# Nanobody swaps against the lactose phosphotransferase system repressor

The target was the lactose phosphotransferase system repressor from Actinomycetes, possibly just one domain of it.

Target sequence: MKVQRHSEIVARVREGGTVSVSELSSALEVSASTIRRDLFQLDRAGVLTRVHGGAAVTASDPDTTRPFDAVARADAHEKSLVAAAAAARVRDGEVVALDIGTTTALLARELRGRAITVVTNSLAVLDVLRFDESVELILLGGMVRRSYHSLVGVLTEDAVHQIGVDRAFIGTSGISSGGQVMDSTFVEVPVKRAFIAAAREVVLVADGHKIPGSGTLRVCRVDQVDVLVTTAEADSLILDECRERGVEVVIS

Starting nanobody, numbered sequentially along the chain: EVQLVESGGGLVQPGGSLRLSCAASGRTKFVHSMAWFRQAPGQEREFVAGILILFGKTLYADSVRGRFTNSRDNSKNTLYLQMNSLRAEDTAVYYCAARSSLLEDFLVKPENYEYWGQGTLVTVSS

All structures and binding effects here were computed, and none was checked by experiment.

## Step 1: S100D/L102W

Both swaps were in the binder's CDR3. Ser100 grazed the target's Val95, Asp166 and Arg200, while Leu102 rested on the strand residues Val95 and Thr117.

With S100D/L102W, predicted binding fell sharply, and the starting sequence remained the working design. The variant had no reliable docked position. Aspartate may have been repelled by Asp166, or tryptophan may have been too bulky, but the pair could not be separated.

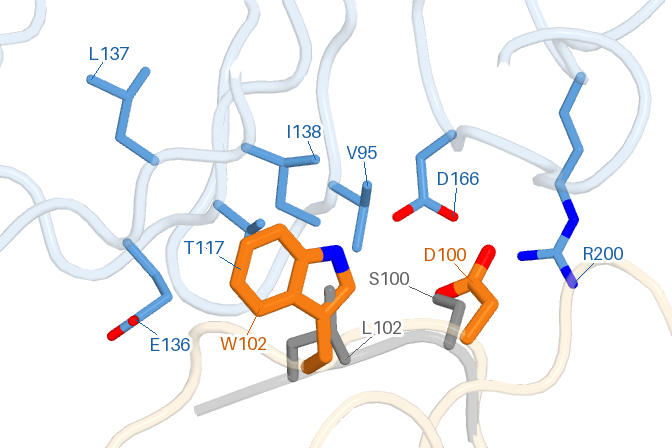
S100D/L102W overlaid on the earlier pose near target Val95, Thr117, Asp166 and Arg200, with old side chains gray, new ones orange and target residues blue. Each close-up shows one of several predicted models, with close polar atoms joined by dashes; some don't hold up in repeat predictions, and the text doesn't count them.

## Step 2: F55R

Phe55, in the binder's CDR2, lay against the target's strand residue Glu136.

When F55R was introduced, modeled binding was greatly weakened, and the swap was dropped. No trustworthy pose emerged. Although arginine could in principle pair with glutamate, the ring's flat, nonpolar surface probably mattered more here.

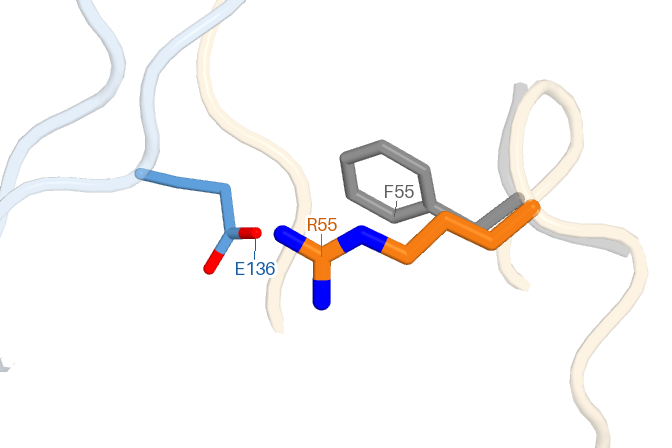
F55R overlaid on the earlier pose beside target Glu136.

## Step 3: F30Y/L103M

The binder's Phe30, in CDR1, nestled among target Gly164, Val165, Ala198, Ala199 and Arg200, a mostly loop-built patch beside a helix. Leu103, in CDR3, touched the target's loop residues Ala115 and Ile116.

Once the binder took on F30Y/L103M, its predicted engagement was impaired, so neither swap was kept. Tyr30 hydrogen-bonded to the Ala198 backbone but lost Ala199. Met103 kept leucine's partners and reached Glu136, which the binder's Phe55 no longer touched. Either rearrangement could have outweighed the new bond.

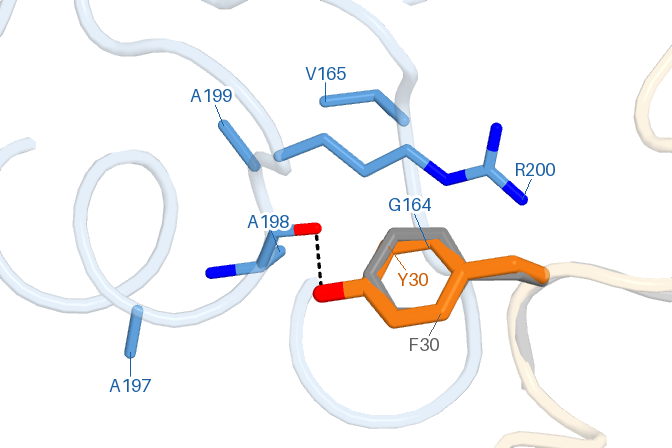
F30Y with target Gly164, Val165 and Ala197 through Arg200.

## Step 4: F30D

This swap put a short acid in place of the binder's ring that spanned target Gly164, Val165 and Ala198 through Arg200.

The F30D mutant was expected to bind far less avidly than the working design and was discarded. It could not be placed with confidence. Even with Arg200 nearby, aspartate probably left the patch unfilled and brought charge against nonpolar surface.

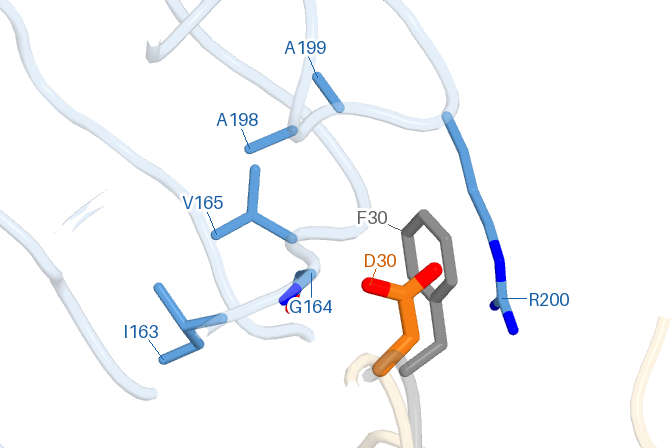
F30D overlaid on the earlier pose near target Gly164, Val165, Ala198 and Arg200.

## Step 5: H32N

His32, in the binder's CDR1, leaned on target Ile163 and hydrogen-bonded to the backbone of Gly164.

The H32N variant was a stronger predicted binder and became the working design. Asn32 kept the Gly164 bond but gave up Ile163. Elsewhere, the binder's Phe55 gained target Ile138, and Leu102 lost Thr117. A compact amide may have supplied the bond while letting CDR2 settle against the hydrophobic isoleucine.

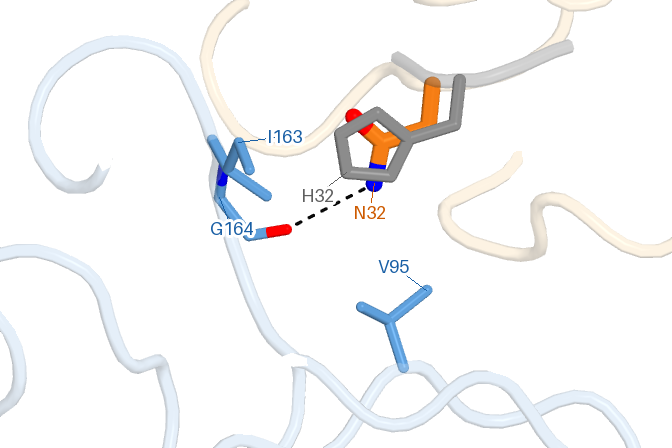
H32N with target Val95, Ile163 and Gly164.

## Step 6: L102D

The binder's Leu102 now had target Val95 as its only steady partner.

With L102D in place, the target was predicted to be held much more weakly, and leucine stayed. The model found no dependable binding arrangement. Pressing a carboxylate against valine would likely cost it water without offering a polar partner in return.

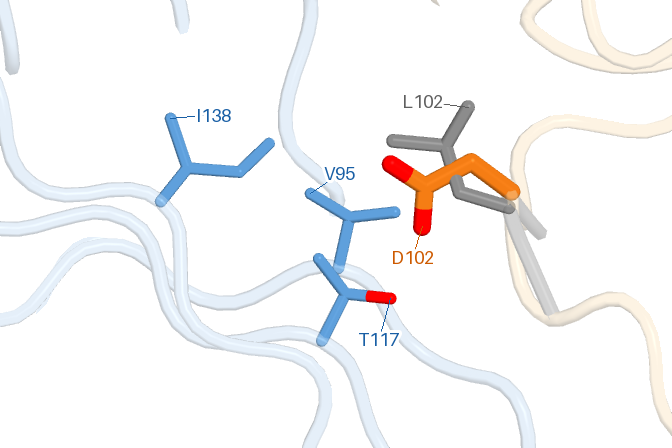
L102D overlaid on the earlier pose near target Val95, Thr117 and Ile138.

## Step 7: F30Y/S101W

The binder's Phe30 touched target Gly164, Val165, Ala199 and Arg200. Ser101, in CDR3, sat against the target's Gly93 and hydrogen-bonded to its backbone.

For F30Y/S101W, computed binding dropped steeply, leaving the working design unchanged. No convincing pose was found. Since Tyr30 had still docked in step 3, crowding of the Gly93 loop by tryptophan was a plausible cause, though neither swap was tested alone.

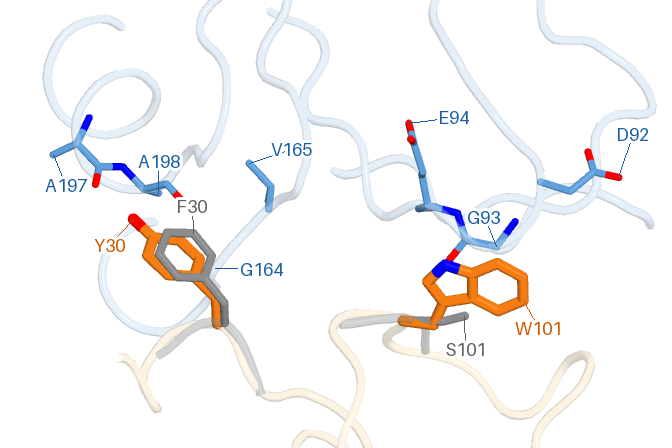
F30Y/S101W overlaid on the earlier pose near target Asp92, Gly93, Gly164 and Val165.

## Step 8: L103R/Y113M

The binder's Leu103 lay along target Ala115 and Ile116, while Tyr113, also in CDR3, had no lasting target contact.

When L103R/Y113M was introduced, predicted binding improved, and both swaps joined H32N in the working design. Arg103 kept leucine's contacts and added hydrogen bonds to the backbones of Ile116 and Ser134. Met113 found no steady partner. The binder's Leu102 regained Thr117, and its Glu114 was no longer close to the like-charged target Asp166.

Arginine plausibly suited this loop because its hydrocarbon stem can pack while its tip donates bonds to backbone carbonyls. An indirect contribution from Met113 could not be excluded.

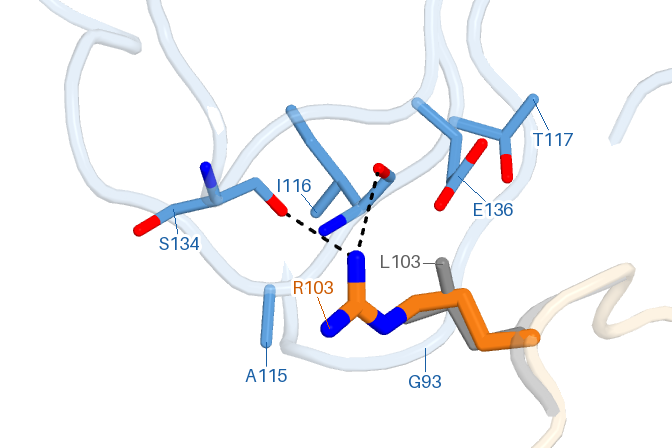
L103R with target Ala115, Ile116, Ser134 and Glu136.

## Step 9: F55E/Y115D

The binder's Phe55 rested on target Ile138, and Tyr115, at the end of CDR3, only brushed Arg200.

Once the binder took on F55E/Y115D, its modeled engagement was badly impaired, and the pair was set aside. Neither acid made a steady contact, and the binder's Glu114 again approached target Asp166. Losing the ring on Ile138 would fit step 2, although Asp115 may also have contributed.

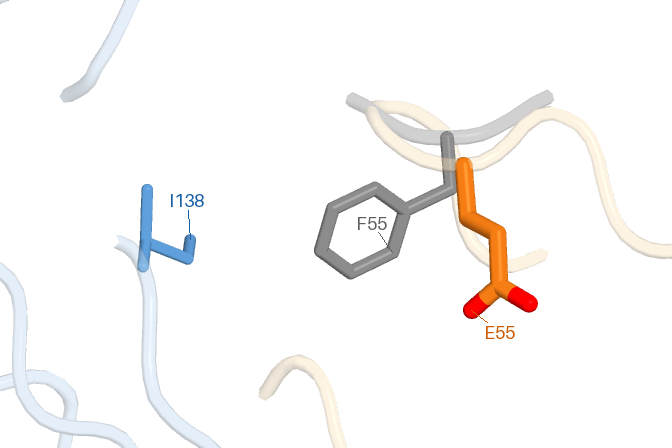
F55E beside target Ile138.

## Step 10: L54P/S101V

Leu54, in the binder's CDR2, touched target Ile163, and Ser101 still contacted and hydrogen-bonded to Gly93.

The L54P/S101V mutant was expected to bind about as well as the working design, which was retained. Pro54 kept Ile163, and Val101 stayed against Gly93 without the hydrogen bond. The binder's Asn32 gained packing with Gly164 as Phe30 lost it, and Arg103 reached Glu136. The serine bond appeared dispensable, unless these shifts compensated for it.

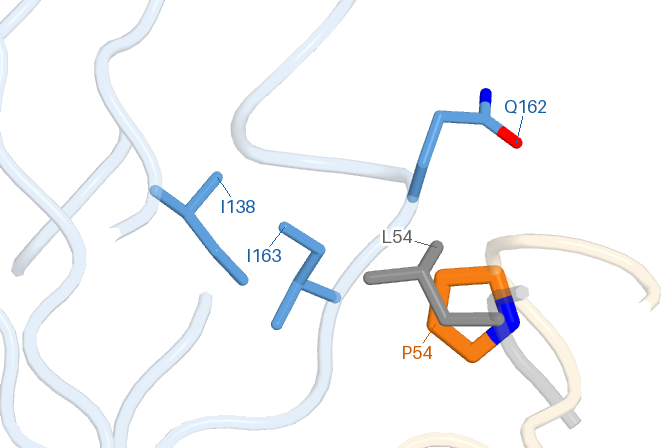
L54P with target Ile138, Gln162 and Ile163.

## Step 11: R99I

Arg99, in the binder's CDR3, made only glancing contact with target Asp92 and Gly93.

The R99I variant was computed to be a stronger binder and became the new working design. The contacts did not explain why: Ile99 had no steady target partner, and the binder's Glu114 moved near Asp166 again. A branched, nonpolar residue may have supported the shape of CDR3 better than a long, charged one.

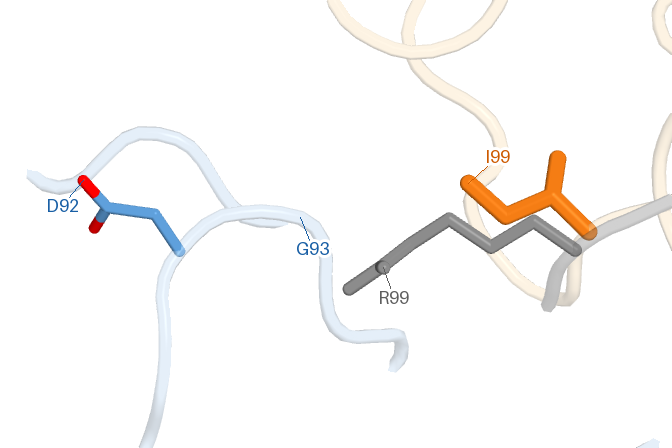
R99I near target Asp92 and Gly93.

## Step 12: N32Y

The binder's Asn32 had a single role at the interface, a hydrogen bond to the backbone of target Gly164.

With N32Y in place, the predicted hold on the target was far weaker, so asparagine stayed. The pose became uncertain. Histidine had fitted and asparagine had done better, suggesting that tyrosine was too long to bond at such close range.

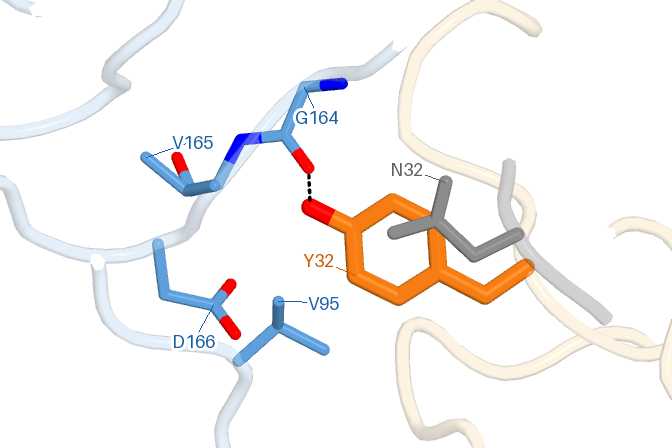
N32Y overlaid on the earlier pose near target Val95, Gly164, Val165 and Asp166.

## Step 13: L54V

This swap shortened the binder's Leu54, which sat against target Ile163.

For L54V, predicted binding stayed roughly level, and the working design kept leucine. Val54 still reached Ile163, as proline had, so modest nonpolar side chains of several shapes seemed sufficient.

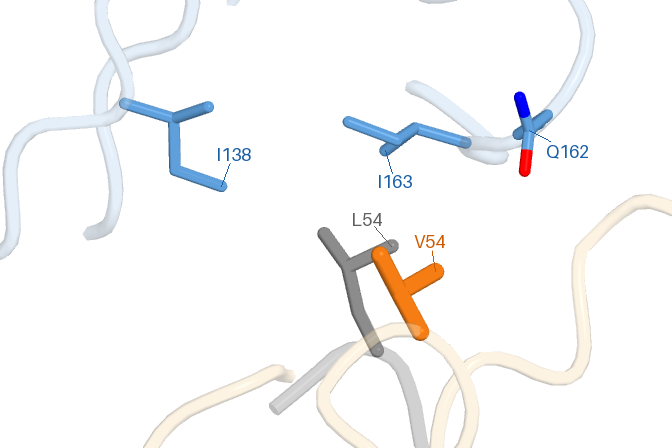
L54V with target Ile138, Gln162 and Ile163.

## Step 14: I99K

The binder's Ile99 had no persistent contact with the target.

When I99K was introduced, modeled binding was weakened, and isoleucine was retained. Lys99 made no steady contact either, leaving the cause unclear. Isoleucine had now outperformed both arginine and lysine, consistent with an indirect penalty for a long, positive side chain here.

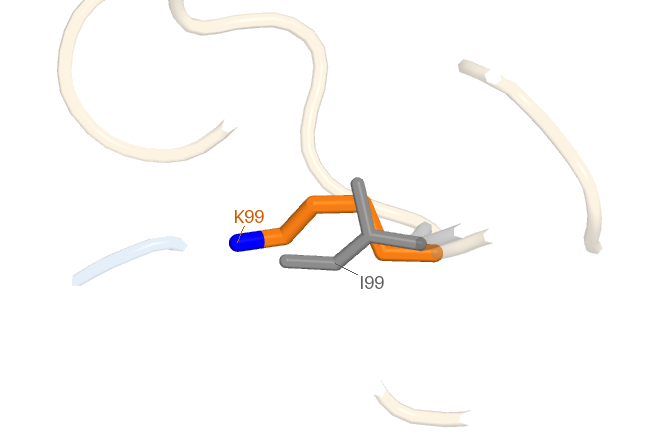
I99K, with no target residue close enough to be drawn.

## The resulting design and the target's preferences

The best design overall carried H32N/R99I/L103R/Y113M. It had a confidently modeled interface and was predicted to bind far better than the start.

Final sequence: EVQLVESGGGLVQPGGSLRLSCAASGRTKFVNSMAWFRQAPGQEREFVAGILILFGKTLYADSVRGRFTNSRDNSKNTLYLQMNSLRAEDTAVYYCAAISSLREDFLVKPENMEYWGQGTLVTVSS

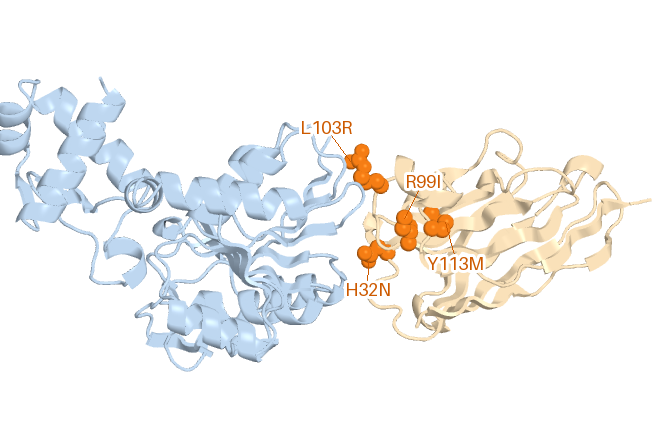
The final complex, with the target pale blue, the binder pale orange and side chains that differ from the start as orange spheres.

The predictions favored nonpolar packing combined with hydrogen bonds to the target's loop backbones. In the binder's CDR1, that meant phenylalanine at 30, against Gly164, Val165, Ala199 and Arg200, and a compact asparagine at 32, bonded to Gly164. In CDR2, they favored phenylalanine at 55 on Ile138, while leucine, valine or proline at 54 could cover Ile163.

In CDR3, they favored a small residue at 101 beside Gly93, leucine at 102 on Val95 and Thr117, and isoleucine at 99, just off the interface. Arginine at 103, tested only together with Met113, lay along Ala115 and Ile116 and still bonded to Ser134. Other final contacts were never probed individually: the binder's Lys29 on Gly164 and Ala198, Ser100 bonded to Asp166, Phe106 on Asp92 and Gly93, and Glu114 in a salt bridge with Arg200.

The predictions argued against charge in place of the binder's Phe30, Phe55, Ile99 or Leu102, even where an opposite target charge lay nearby. They also disfavored tyrosine at 32 and, less certainly because these swaps came in pairs, tyrosine at 30 and tryptophan at 101 or 102.